Q: A lone tyrosine is the only aromatic residue in a helical patch on AF_0941, an uncharacterized protein from Archaeoglobus fulgidus. What does a 76-residue minibinder need to fit this patch?

The target: MLYINSFLDRMGEIIRGEKSVEEADKLLDQKNIFEMFRSDCEEILNLYKSGKAEKEEVQRNFYLLKTYVVSQLSIHFERLKEFAESKGFKIEKKLDPEVINEIALYIDRVEKEV

The starting binder: MSKLEKKERLLKILKEILEQVEDDIEKVKEKIEENGGSEELEEQLEQLKEQKKYVNNLIFIIKEKIKKEKKRIREQ

Co-folded model of the target and the binder:
């Protein structure tokens, strides 16, 4: 089953101890977050255009990404921030709700190309 | 896209998500009725119910923002 979500993957690696908690600071940069979702969208679209993924699979991945961004991203952002602080790494970055909205609108716009 | 048009599109996205979450809740309830509950299924159901509450709150917030934006435009 196709589900590309790079932010979720990177957060999981840090929480599971597969990556250093210091990497949370880079991950929680909102410009980086937007770029990660933009890159995920391009990867998903390329799978469709190259014939490597079916229309239904691609549409499902875009739906799951939109759902993640609007309903879970801010929660996961704060969870990772709290996790890093529990390990002694204070992160002062914020995720602007307008950036969340722009990411969701971007995903929605790319989905229409399918 | 205008600020109002973006907010209205976001509202539509949230409503579509709510419909899917509600469908998923019903599917998990059907599995529990057919096969008996499990710790995994009960956890899935609880997470979906929390997601439903969260999405409903976002819908409320964006509806209030749309009302304020329409009022601001009328008063220009």
């Amino acid at each position: 089953m196709l589900y590309i979500n790079s932010f979720l993957d990177r957060m999981g690696e840090i929480i599971r101890g597969e990556k250093s908690v210091e990497e949370a600071d880079k991950l929680l940069d909102q410009k980086n977050i937007f770029e990660m979702f933009r890159s995920d969208c391009e990867e998903i679209l390329n799978l469709y255009k190259s014939g490597k993924a079916e229309k239904e699979e691609v549409q499902r991945n875009f739906y799951l990404l939109k759902t993640y961004v609007v309903s879970q991203l801010s929660i996961h952002f704060e969870r990772l921030k709290e996790f890093a602080e529990s390990k002694g790494f204070k992160i002062e970055k914020k995720l602007d709700p307008e950036v969340i909205n722009e990411i969701a609108l971007y995903i929605d716009r790319v989905e229409k190309e399918v | 896209m205008s600020k109002l048009e973006k907010k209205e599109r976001l509202l539509k996205i949230l409503k579509e998500i709510l419909e899917q979450v509600e469908d998923d809740i019903e599917k998990v309830k059907e599995k529990i009725e057919e096969n008996g509950g499990s710790e995994e299924l009960e956890e899935q159901l609880e997470q979906l119910k929390e997601q439903k509450k969260y999405v409903n709150n976002l819908i409320f917030i964006i509806k209030e923002k749309i009302k304020k934006e329409k009022k601001r435009i009328r008063e220009q």

A: We can compare binder mutants, each against the parent sequence, meaning the best design so far. Every structure and outcome here is computed rather than measured.

Q: What comes of swapping leucine 10 to tyrosine, leucine 14 to serine and valine 55 to leucine?

A: The modelled interface improves greatly, and this mutant becomes the parent sequence. On binder helix 1, Tyr10 keeps the target's Asn101 and trades Leu105 for Ala104, while Ser14 nearly loses Val70. On helix 2, Leu55 settles against target Ser71, which valine only grazes. No single swap can take the credit.

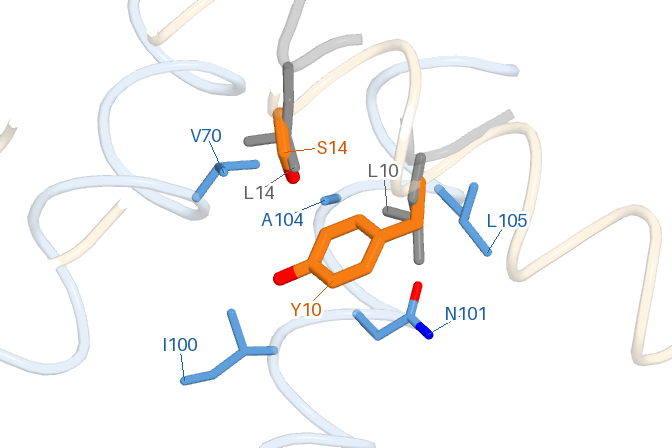
Leucine 10 to tyrosine and leucine 14 to serine, old side chains gray and new orange, with target Val70, Asn101, Ala104 and Leu105 in blue. In every panel, a dashed line is a polar contact in that particular model; only those that persist from model to model count as bonds in the text.

Q: And tyrosine 10 to valine, serine 14 to tyrosine and isoleucine 17 to valine?

A: That ranks slightly better, and all three carry forward. Val10 lies against the target's Asn101 and Leu105, and Val17 retains Thr67 and Val70. Tyr14 covers target Val70 and hydrogen-bonds to Asn101, so a ring tipped with a hydroxyl plausibly suits this partly polar surface.

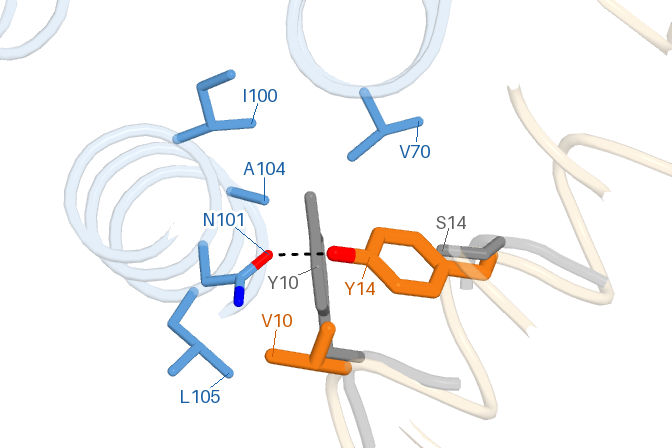
Tyrosine 10 to valine and serine 14 to tyrosine, near target Val70, Asn101 and Leu105.

Q: What about arginine 9 to lysine, glutamine 51 to methionine and tyrosine 54 to glycine?

A: The calculation slightly disfavors it, so the parent sequence stays. Lys9 keeps arginine's partners, and Met51 adds target Ser71 to its contact with Gln72. Gly54 gives up the target's Ser71 and Ser74, and glycine may also loosen the helix.

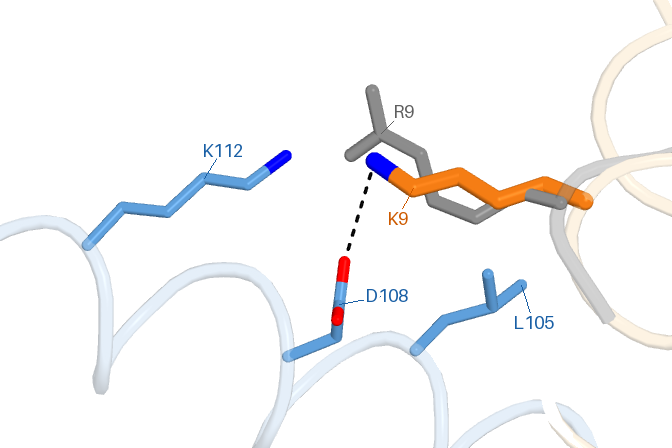
Arginine 9 to lysine, with target Leu105, Asp108 and Lys112.

Q: Suppose we swap glutamate 50 to isoleucine, tyrosine 54 to leucine and lysine 65 to valine?

A: The ranking hardly moves, and none is kept. Leu54 rests on target Ile75 instead of Ser71 and Ser74, while Ile50 draws away from Ile75. Val65 loses the salt bridge to target Glu98. A new hydrogen bond from binder Gln47 to target Arg79 may partly compensate.

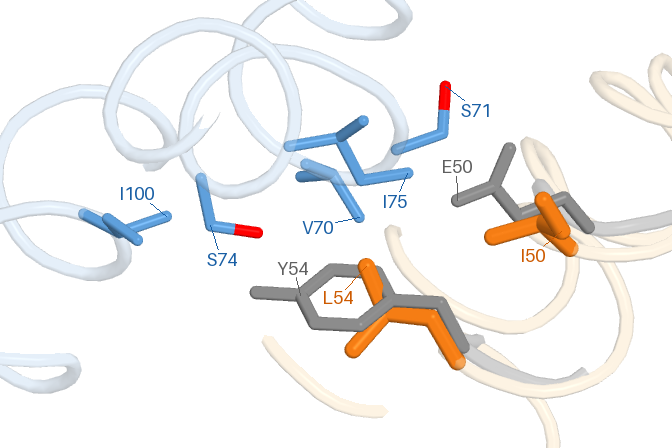
Tyrosine 54 to leucine and glutamate 50 to isoleucine, near target Ser71, Ser74 and Ile75.

Q: How about valine 17 to leucine, leucine 55 to alanine and leucine 58 to tryptophan?

A: This mutant is predicted to destabilize the complex greatly and is dropped. Leu17 shifts from the target's Thr67 and Val70 to Ser71, Ala55 loses Val70 and Ser71, and Trp58 meets Pro97 instead of grazing Val70. Withdrawing all three from that hydrophobic valine is a likely cost.

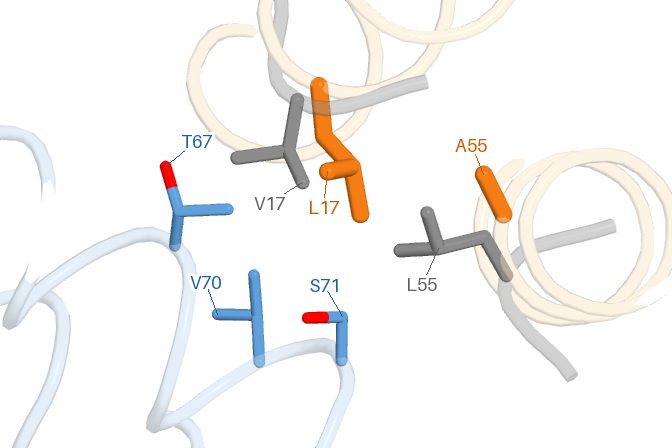
Valine 17 to leucine and leucine 55 to alanine, with target Thr67, Val70 and Ser71.

Q: What does arginine 9 to lysine do alone?

A: It ranks worse, so arginine stays. Both touch target Leu105, form a salt bridge with Asp108 and sit near the like-charged Lys112, so their own contacts don't explain the difference. Elsewhere, binder Val17 loses target Val70, though other contacts appear.

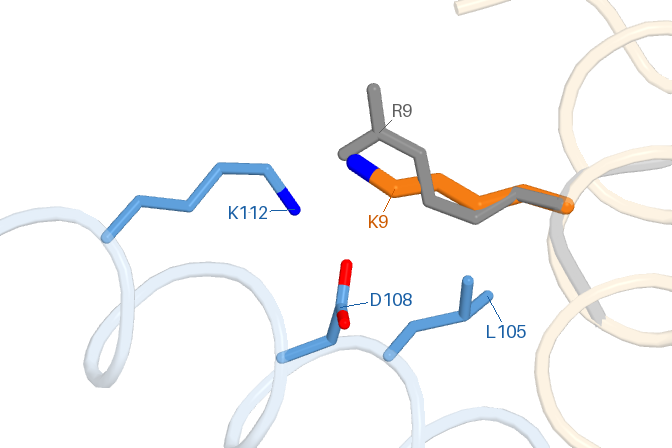
Arginine 9 to lysine, beside target Leu105, Asp108 and Lys112.

Q: And lysine 6 to tryptophan, glutamine 51 to threonine and isoleucine 62 to threonine?

A: The modelled interface deteriorates sharply, and the parent sequence stands. Trp6 spreads beyond target Leu105 to Asn101 and Glu102, but the shorter Thr51 only brushes Gln72, and Thr62 loses a faint touch on Asn101. Binder Arg9 also loses its salt bridge. Those losses may outweigh the ring's wider reach.

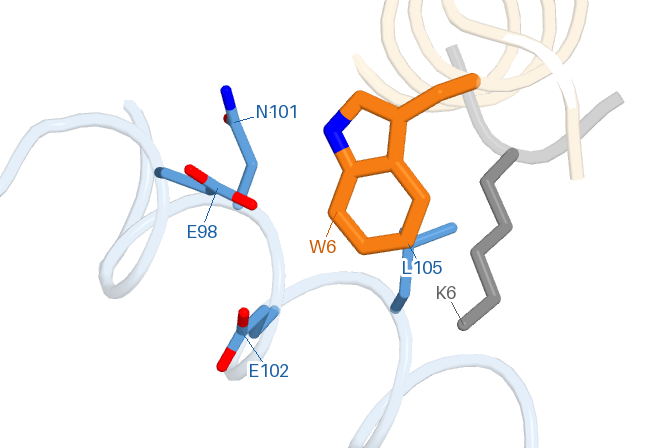
Lysine 6 to tryptophan, near target Asn101, Glu102 and Leu105.

Q: What happens with arginine 9 to leucine?

A: It is disfavored by the calculation and set aside. Leucine still touches target Leu105 but cannot pair with Asp108. Since lysine also falls short, the position seems to prefer arginine's reach or broad charged group, beyond positive charge alone.

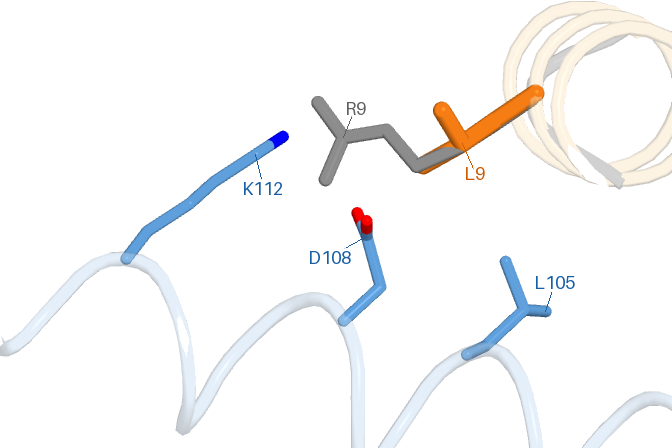
Arginine 9 to leucine, with target Leu105, Asp108 and Lys112.

Q: And leucine 55 to valine, the starting residue?

A: That ranks better and becomes the parent sequence. Valine keeps the target's Val70 and Ser71, and its smaller size may let its neighbors settle. Binder Leu58 now rests on target Val70, while binder Tyr14 presses against Asn101 and gains a hydrogen bond to its backbone.

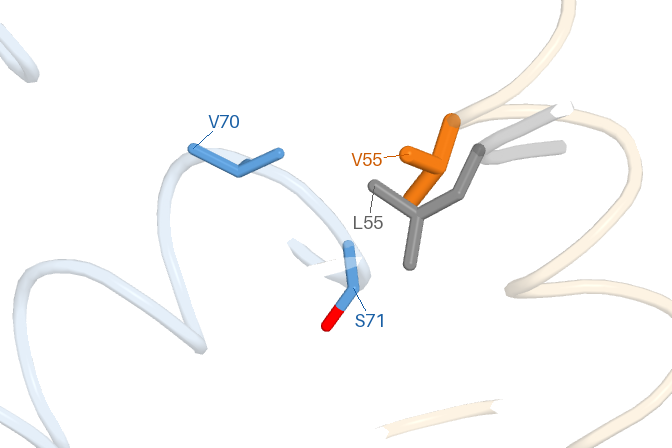
Leucine 55 to valine, beside target Val70 and Ser71.

Q: How does glutamine 51 to leucine fare?

A: It ranks far worse, so glutamine stays. Leucine holds target Ser71 but loses Gln72, and binder Tyr14 loses its packing and backbone hydrogen bond at target Asn101. A long, polar side chain probably suits this polar spot better.

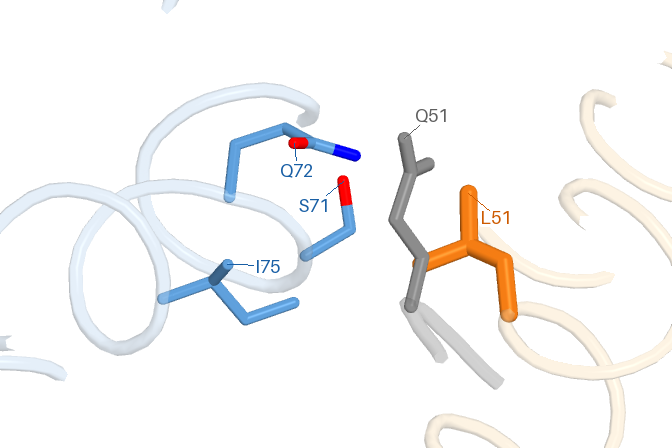
Glutamine 51 to leucine, with target Ser71, Gln72 and Ile75.

Q: What of lysine 6 to glutamine, glutamate 50 to valine and lysine 65 to tyrosine?

A: Predicted stability is about the same, leaving the parent sequence in place. Gln6 and Val50 preserve contact with the target's Leu105 and Ile75, respectively. Tyr65 gives up the salt bridge to target Glu98, but binder Lys7 forms one instead, perhaps balancing the loss.

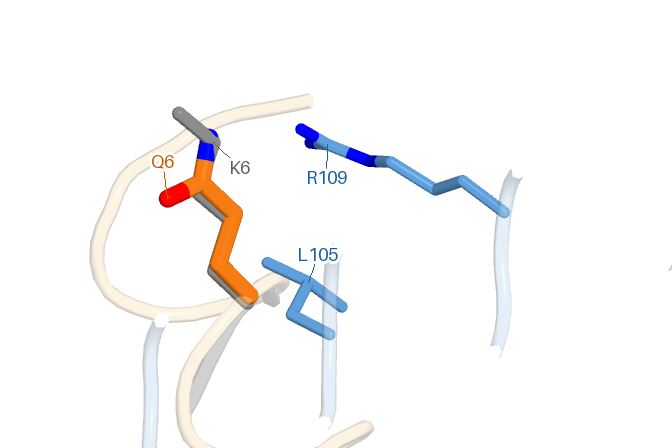
Lysine 6 to glutamine, near target Leu105 and Arg109.

Q: And tyrosine 54 to alanine?

A: The calculation slightly favors it, and it carries forward. Alanine loses target Ser74 but still reaches Ile75. The ring appears dispensable, and alanine's strong preference for helices may help.

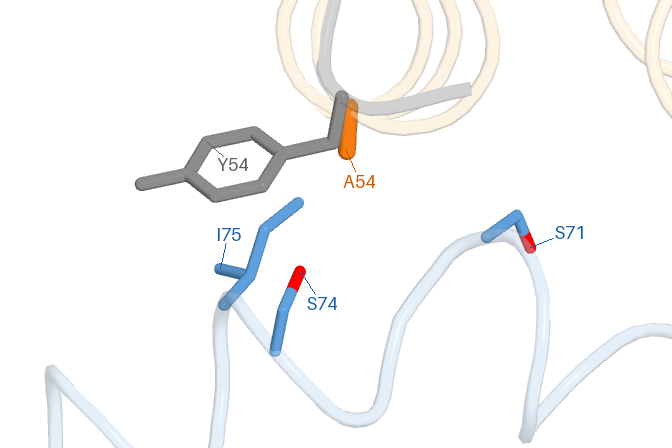
Tyrosine 54 to alanine, with target Ser71, Ser74 and Ile75.

Q: What follows from valine 17 to tryptophan, leucine 58 to tryptophan and lysine 65 to tyrosine?

A: The mutant is strongly disfavored and is dropped. It cannot be placed reliably, so its contacts are unknown. In the parent sequence, Lys65 pairs with target Glu98, and Val17 and Leu58 both meet target Val70, where two bulky rings may not fit.

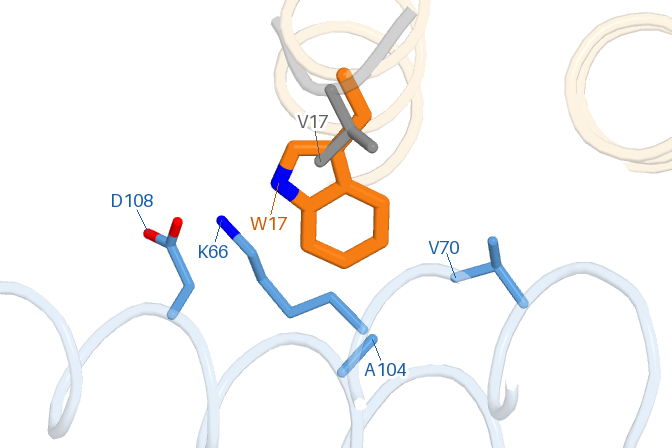
Valine 17 to tryptophan, the old binder overlaid on the new pose, with target Lys66, Val70, Ala104 and Asp108.

Q: How about tyrosine 14 to tryptophan, glutamine 51 to asparagine and isoleucine 62 to lysine?

A: That ranks far worse and is not kept. Its placement is also too uncertain to read. Tryptophan lacks the hydroxyl that tyrosine offers target Asn101, asparagine has less reach toward Ser71 and Gln72, and lysine adds charge where isoleucine grazes Asn101. Any of these could contribute.

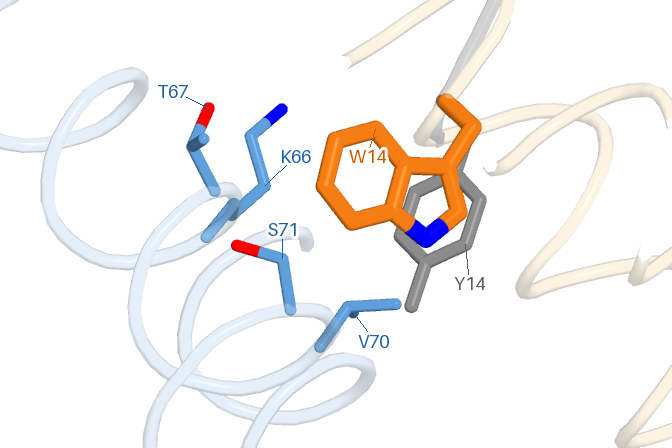
Tyrosine 14 to tryptophan, the old binder overlaid on the new pose, with target Lys66, Thr67, Val70 and Ser71.

Q: And arginine 9 to lysine, glutamine 20 to aspartate and alanine 54 to glutamate?

A: It ranks about level, so the parent sequence remains. Lys9 keeps the salt bridge to target Asp108, Asp20 keeps the hydrogen bond to Tyr63, and Glu54 holds Ile75 while adding a hydrogen bond to Ser74. Because lysine alone ranks worse in an earlier parent sequence, the other swaps may offset it.

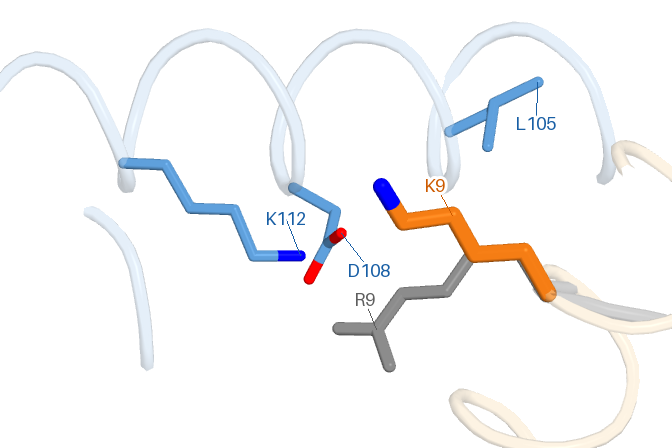
Arginine 9 to lysine, near target Leu105, Asp108 and Lys112.

Q: Which design ranks best overall?

A: The mutant from swapping tyrosine 54 to alanine. It ranks far better than the start, has a confidently predicted interface, and differs by Val10, Tyr14, Val17 and Ala54.

Its sequence: MSKLEKKERVLKIYKEVLEQVEDDIEKVKEKIEENGGSEELEEQLEQLKEQKKAVNNLIFIIKEKIKKEKKRIREQ

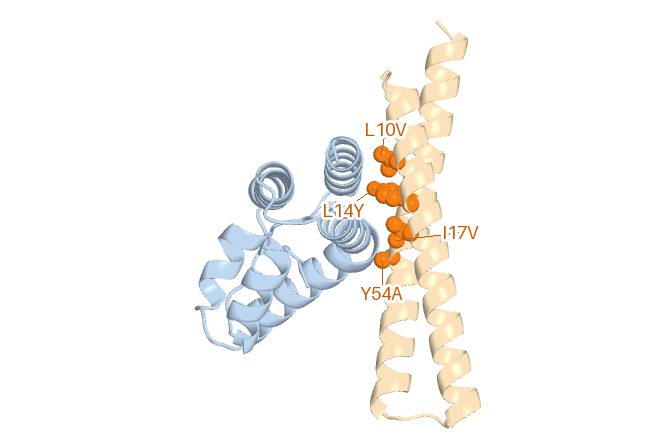
The whole final complex, target pale blue and binder pale orange, with side chains that differ from the start as orange spheres.

Q: So what does this target want from a binder?

A: The predictions favor modest hydrophobic side chains around target Val70, supplied by binder Val17, Val55 and Leu58, with Val10 against target Leu105. They also favor well-matched polar groups: Tyr14 hydrogen-bonding to target Asn101, Gln51 against target Ser71 and Gln72, and Arg9 paired with target Asp108. Alanine suffices at binder position 54, while 50 and 65 seem tolerant.

Single swaps argue against lysine or leucine at binder position 9, and leucine at 51 or 55. Tryptophan at 6, 14, 17 or 58 also looks best avoided, though that prediction rests only on combined swaps.